The site on this PaaI family thioesterase poses a mixed chemical problem: a binder has to cover nonpolar helical surface while accommodating the charged side chains around it and the polar backbone of an adjoining loop. The binder here is a nanobody.

Target sequence: MEGTIMNDLKEKALEIFRRVPYINLLQMELIEVKPGAATLELKIRDELKQPQGLLHGGAISSLIDTATAFAAATMLENGENAFTSNLTVHFLRSVKEGKVICKAKVIKSGKRLITVSADVLNESDELVATSLTSYSRN

Starting nanobody: EVQLQASGGGLVQPGGSLRLSCAASGIDLDFYSTSWYRQAPGKQREVVATILGSGSPKYQDSVEGRFTISRDMAKNTVYLQMNSLKPEDTAVYFCNAMNLNNINGDYWGQGTQVTVSS

Co-folded model of the target and the binder:
Amino acid sequence: MEGTIMNDLKEKALEIFRRVPYINLLQMELIEVKPGAATLELKIRDELKQPQGLLHGGAISSLIDTATAFAAATMLENGENAFTSNLTVHFLRSVKEGKVICKAKVIKSGKRLITVSADVLNESDELVATSLTSYSRN
Amino acid sequence: EVQLQASGGGLVQPGGSLRLSCAASGIDLDFYSTSWYRQAPGKQREVVATILGSGSPKYQDSVEGRFTISRDMAKNTVYLQMNSLKPEDTAVYFCNAMNLNNINGDYWGQGTQVTVSS
Repeated sequence: MEGTIMNDLKEKALEIFRRVPYINLLQMELIEVKPGAATLELKIRDELKQPQGLLHGGAISSLIDTATAFAAATMLENGENAFTSNLTVHFLRSVKEGKVICKAKVIKSGKRLITVSADVLNESDELVATSLTSYSRN
Repeated sequence: EVQLQASGGGLVQPGGSLRLSCAASGIDLDFYSTSWYRQAPGKQREVVATILGSGSPKYQDSVEGRFTISRDMAKNTVYLQMNSLKPEDTAVYFCNAMNLNNINGDYWGQGTQVTVSS
């Protein structure tokens, strides 16, 4: 029943996605979630742009923070929580229009710390940003 | 041990009212999004009403205006006030508590039967 487990995980993620106001404010969309990984996308809207018309670094960082949180959460047991302890983003390429896709992957799930990488890509699969994020689990 | 104890179901005539309760132990509902689901015979379980820890309630279209979800945090209990009940509301009702920060962190109560019949 492997397909049932993966559907259950995605359905749980979608319920959280619909209920978190910040995700809906930015209109982030869930593409995929599986153990240790999450893929989200963000359509670029004028409200998300910095004054020169580029997608704001804060919006990119918000997409990364959300995607990596979902990836980390797949590693948690019932009753656990995880909190972002570090978010480091390297902005590598500007983007003006279309959408960006964030692919987050757990690099290591330790007893106290979950380390998650993320890459943000444009529609041409070019790297827009890359990130290393840490979560304290308790 | 975490437990969600749902109660308050019963047999009621169309147009009647029932109040369901879901008392939690082992967790603090203030930190959870709580929902009522229902499952009719031969159908999939569906969400009926949801309340976030600090947010506004959300309802399935078919029950909006008739059902009200609320919480009493002193009693660590979530309620579903069900008014203007219809035969189509007949189902087993389940409460759920979901940790919005932990995809694996949800809990379910045992169901309570609601039957709307003449």

All structures are predicted, and changes in binding are judged by a model's interface score, with nothing measured experimentally.

At the start, the binder's CDR3 sets I103 against target L9, K12, A13, I16, A73 and T74, pairs D106 with target K12, and hydrogen-bonds to the target's L76–E80 loop. Binder S33, S35, T50 and L52 gather around target R19. Substitutions are always in the binder, and the baseline is the best design so far.

## Mutant 1: K58Q and G105D

Together, K58Q and G105D are far superior to the starting design by the score. In CDR2, K58 only grazes target R18, whereas Q58 hydrogen-bonds to the backbone of target R19. In CDR3, D105 rests against target N78, which the glycine hardly reached.

Removing a positive charge near two arginines may help, as may the fuller loop contact, but their contributions cannot be separated. Both substitutions enter the baseline.

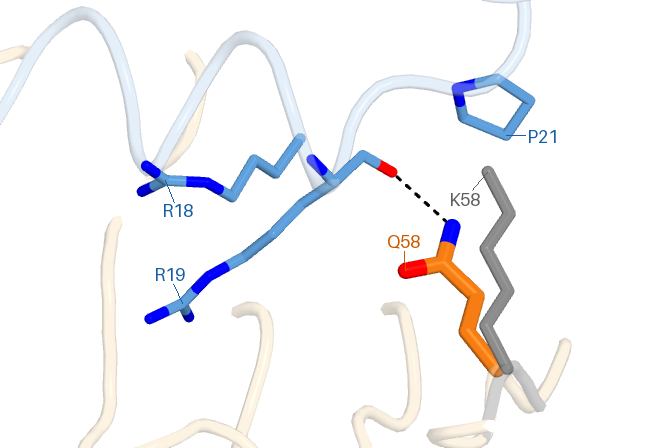
K58Q beside target R18, R19 and P21, with the old binder overlaid on the new pose, the old side chain gray, the new one orange and target residues blue. In every panel, a dashed line is a polar contact in that particular model; the text goes by what most predictions agree on, which may be fewer bonds.

## Mutant 2: I103G and N104R

I103G with N104R is predicted to destabilize the complex severely. Glycine gives up the isoleucine's broad contact with the helices, leaving only faint contact with target K12 and I16. R104 keeps the backbone hydrogen bond to target T74 but loses the one to L76, and binder M98 leaves target I16. Lost nonpolar burial is a likely cause, though the arginine may contribute.

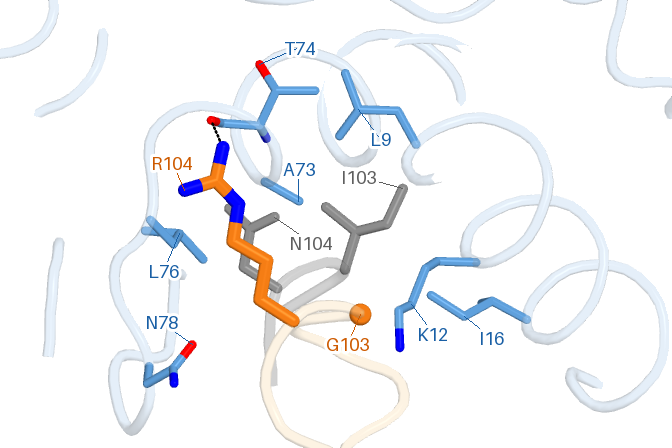
I103G and N104R among target L9, K12, I16, A73, T74 and L76.

## Mutant 3: L100I

L100I leaves the score essentially unchanged. The CDR3 leucine contacts target I16, R19 and V20, while isoleucine retains only V20. Binder Q58 also loses its bond to the target R19 backbone, suggesting that these contacts have some slack. The baseline keeps leucine.

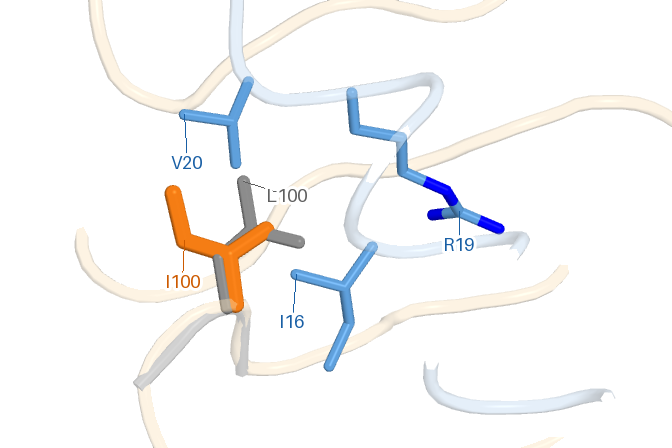
L100I with target I16, R19 and V20.

## Mutant 4: S35G and T50R

By the score, S35G plus T50R is far inferior. Glycine removes a CDR1 hydrogen bond to target R19. R50 still lies against R19, as threonine did, and gains a salt bridge to target E15, but it puts two positive charges close together. Binder Q58, M98 and L100 lose contacts too. Repulsion and the missing hydroxyl plausibly outweigh the new ion pair.

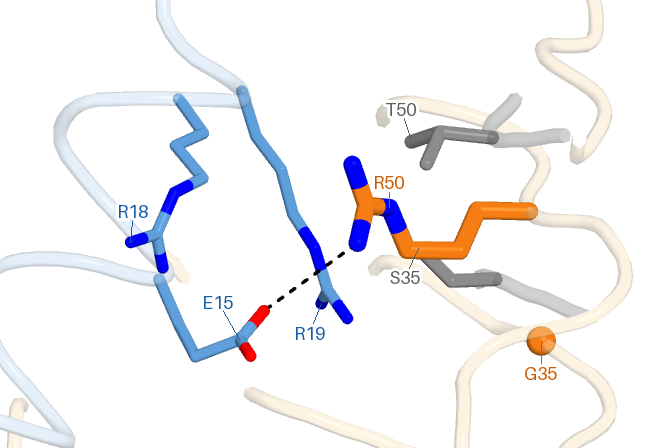
T50R and S35G near target E15, R18 and R19.

## Mutant 5: G53P

G53P is predicted to stabilize the complex and joins the baseline. Neither residue makes a consistent target contact, so contacts do not explain the gain. Proline restricts the backbone and might hold CDR2 in a useful shape.

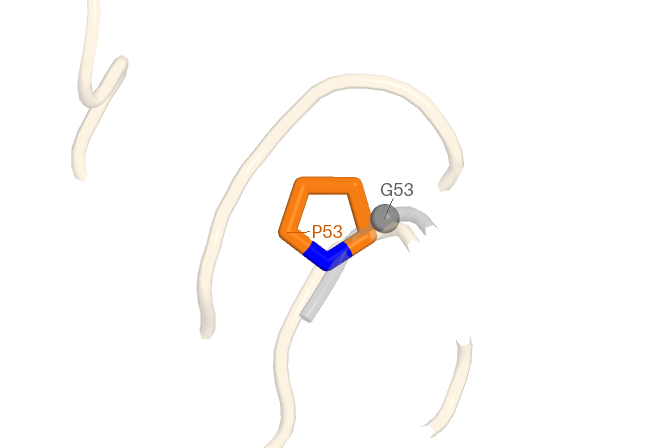
G53P, with no target residue near enough to draw.

## Mutant 6: M98N and I103Q

Combining M98N and I103Q gives a far inferior score. In the baseline, M98 lies across target K12, E15, I16 and R19, while I103 covers the neighboring nonpolar patch. The mutant cannot be placed reliably, so its contacts are unknown. Amides are costly to bury without hydrogen-bond partners, which could matter at either position.

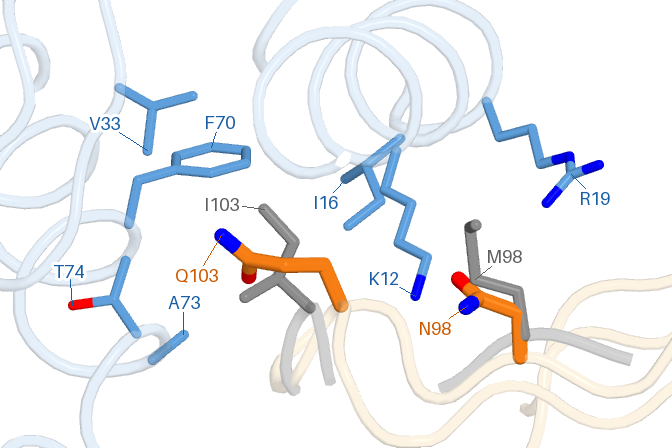
I103Q and M98N with target residues including K12, I16, R19, A73 and T74.

## Mutant 7: N101Y

N101Y scores about level with the baseline. The CDR3 asparagine skims target A73, L76 and N81; tyrosine instead leans on target F83, and binder D106 adds packing against target K12. The aromatic contact brings no evident benefit, and N101 stays.

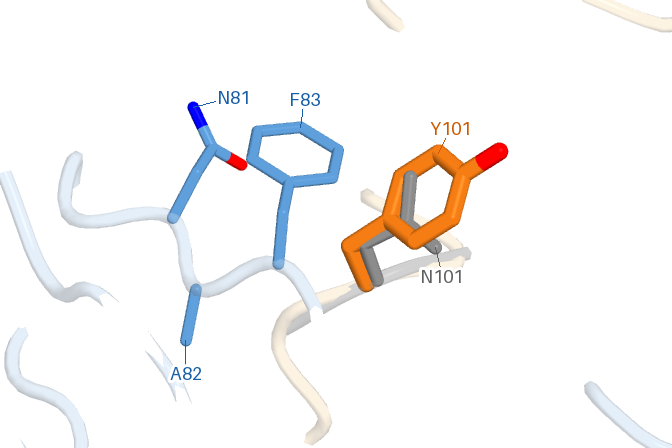
N101Y alongside target N81, A82 and F83.

## Mutant 8: D105Y

A large destabilization is predicted for D105Y. Aspartate only brushes target N78 and G79 in the current baseline, whereas tyrosine packs against E77 and N78. Binder I103 and N104 gain contacts as well, so the extra packing gives no explanation for the loss. This polar loop may suit a small charged residue better than a bulky ring.

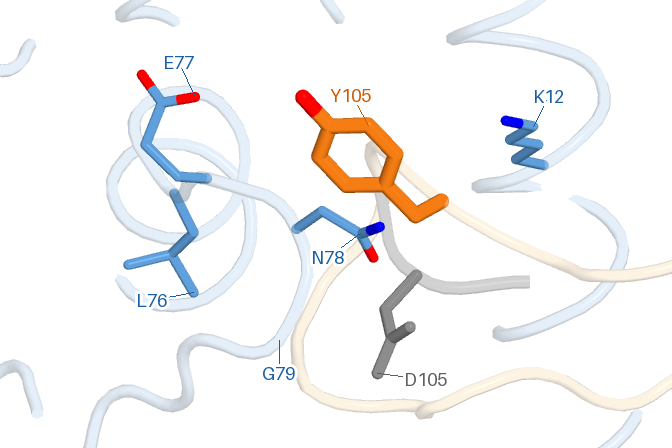
D105Y with target K12 and loop residues L76 through G79.

## Mutant 9: L29V and T34M

L29V with T34M is superior by the score, and both are carried forward. Neither new CDR1 residue contacts the target consistently; of the old pair, only T34 grazed target R19.

Elsewhere, binder F31 gains contact with target N81, and the N104 backbone bonds to target N78. Hydrogen bonds disappear from the binder's S33 backbone and N96 to target R19, and from binder Y37 to target E15. An indirect adjustment of the fit seems plausible, with neither substitution isolated.

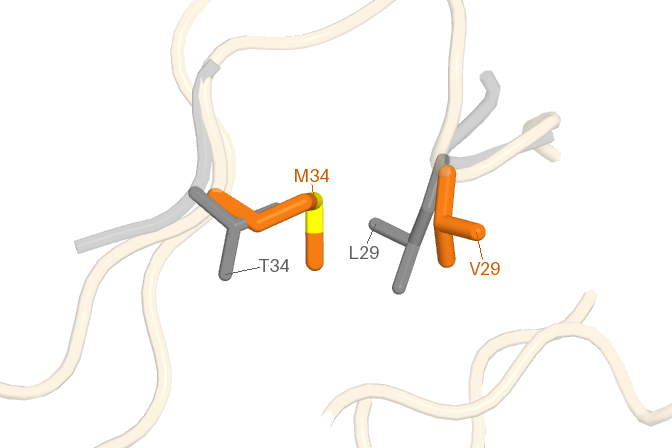
T34M and L29V, with no target residue within drawing range.

## Mutant 10: I103N and D105G

The pairing of I103N and D105G is predicted to destabilize the complex greatly. It replaces the isoleucine on the helical patch and the aspartate that now contacts target N78 and bonds to the G79 backbone. No dependable binding arrangement emerges. The starting design docked with G105, which casts suspicion on the polar residue at 103, although both changes may hurt.

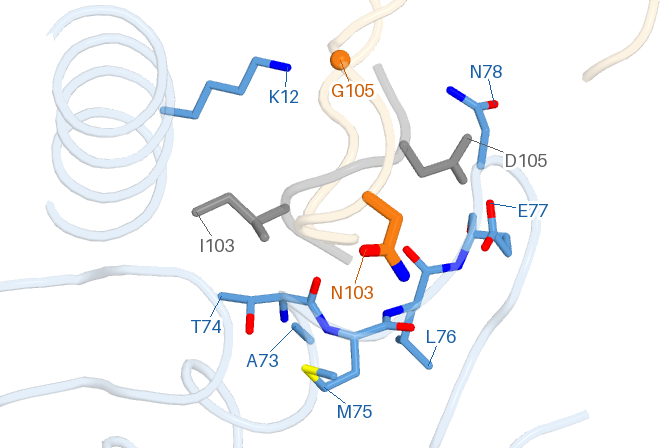
I103N and D105G superimposed on the earlier pose, near target K12 and A73 through N78.

## Mutant 11: D28T and D106N

D28T together with D106N is far inferior by the score. Position 28 has no persistent target contact either way. At 106, the salt bridge to target K12 dwindles to a glancing contact, while binder N104 and Y107 lose their hold on target N78. Binder Y37 regains its bond to target E15. Since asparagine is close to aspartate in size, the lost charge at 106 is the likeliest explanation, though D28T cannot be excluded.

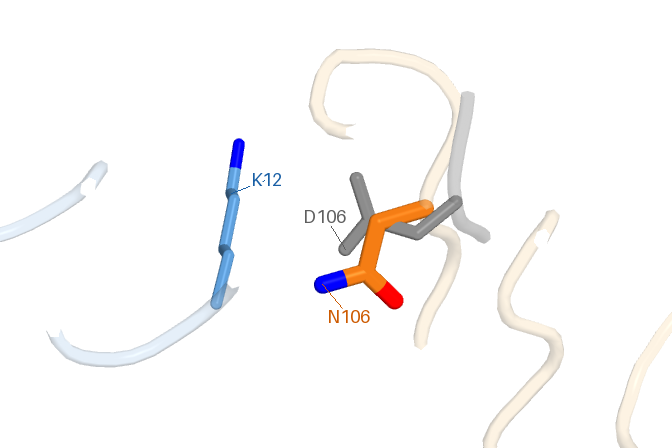
D106N next to target K12.

## Mutant 12: M98L

M98L makes little difference to the score. Methionine contacts target K12 and E15; leucine shifts to target I16, and the binder's I103 backbone gains a bond to K12. This looks like an even trade between nonpolar side chains, and M98 remains.

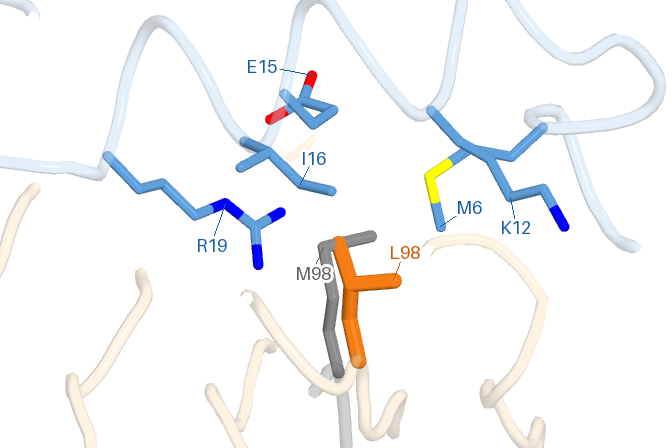
M98L among target M6, K12, E15, I16 and R19.

## Mutant 13: F31L and S35K

With F31L and S35K, the complex is predicted to be strongly destabilized. The baseline's F31 meets target N81 and its S35 bonds to target R19, but the mutant's placement is too uncertain to assign contacts. A long, positive lysine facing R19 is the natural suspect, echoing mutant 4.

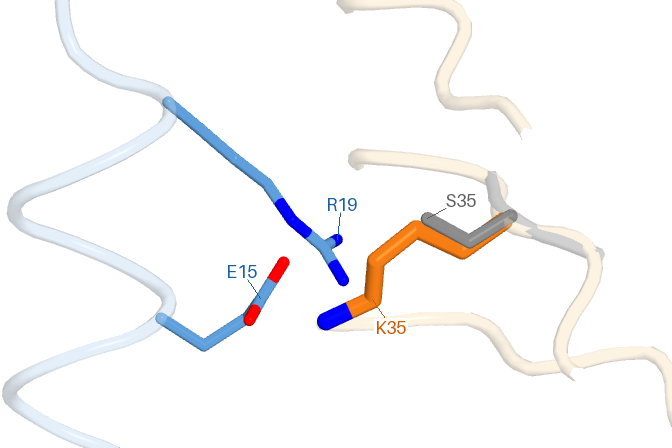
S35K overlaid on the earlier pose, with target E15 and R19.

## Mutant 14: F31N and M98L

F31N plus M98L roughly ties with the baseline and is not adopted. N31 gives up the contact with target N81, and L98 only lightly meets target K12, E15, I16 and R19. The binder's I103 backbone again bonds to K12. Because M98L alone is neutral, the F31 ring appears dispensable, which further implicates S35K in mutant 13.

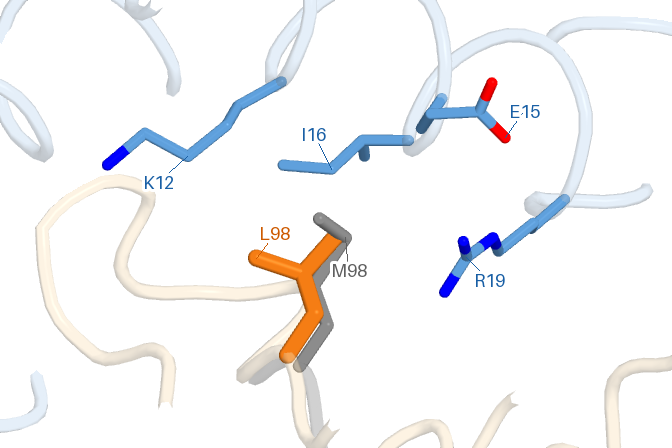
M98L facing target K12, E15, I16 and R19.

## Mutant 15: L52A

The score holds about steady with L52A. Alanine loses the leucine's packing against target R19 and P21, and binder Q58 loses its bond to the R19 backbone. As in mutant 3, that bond seems expendable. The baseline retains L52.

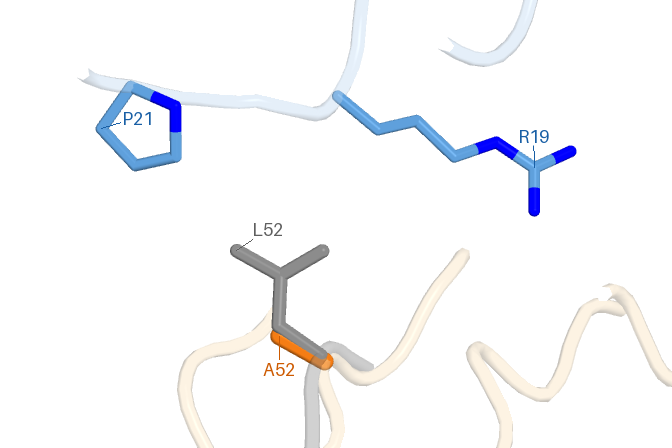
L52A near target R19 and P21.

## Mutant 16: P53S and N101F

P53S combined with N101F is far inferior by the score. Position 53 still has no stable target contact, and F101, like asparagine, merely skims target A73 and L76. Target N78 loses its bond to the binder's N104 backbone and its packing with Y107, while binder Y37 gains a bond to target E15. Tyrosine was tolerated at 101, so losing proline's restraint may matter, but the cause is unresolved.

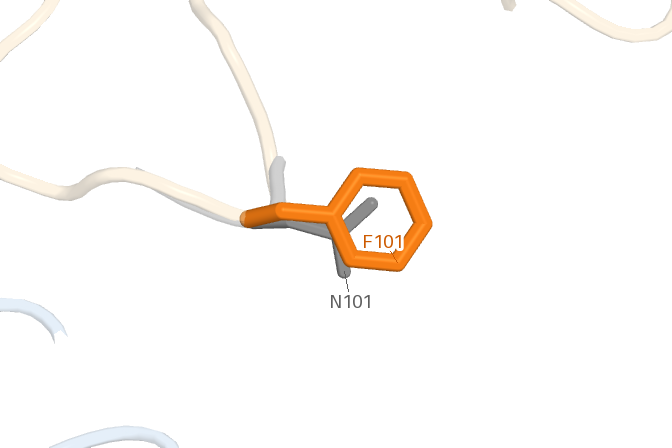
N101F, with no target residue close enough to appear.

## The resulting design

The best design is mutant 9, carrying L29V, T34M, G53P, K58Q and G105D. It is far superior to the start by the score, and its interface is predicted with confidence.

Final nanobody: EVQLQASGGGLVQPGGSLRLSCAASGIDVDFYSMSWYRQAPGKQREVVATILPSGSPQYQDSVEGRFTISRDMAKNTVYLQMNSLKPEDTAVYFCNAMNLNNINDDYWGQGTQVTVSS

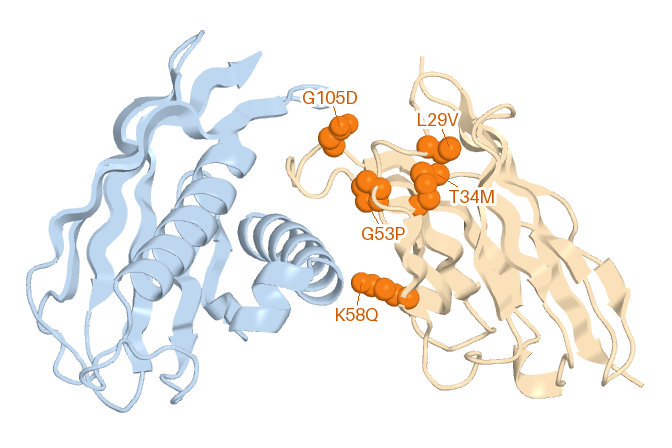
The whole final complex, with the target pale blue, the binder pale orange and side chains that differ from the start as orange spheres.

The predictions favor a nonpolar anchor at binder 103 against the target helices, an acidic residue at 106 opposite target K12, and small hydroxyl residues at 33, 35 and 50 around target R19. Much of this is inferred from paired substitutions, and S33 is supported by its contacts alone. Along the target's L76–E80 loop, the modelled interface uses hydrogen bonds from binder N102, N104, D105 and Y107. Away from direct contact, P53 and the V29/M34 pair are favored.

Binder positions 31, 52, 98, 100 and 101 each tolerate some change. The predictions argue against glycine or polar residues at 103, positive charge at 35 or 50, neutralizing 106, and tyrosine at 105, even though that ring adds contacts.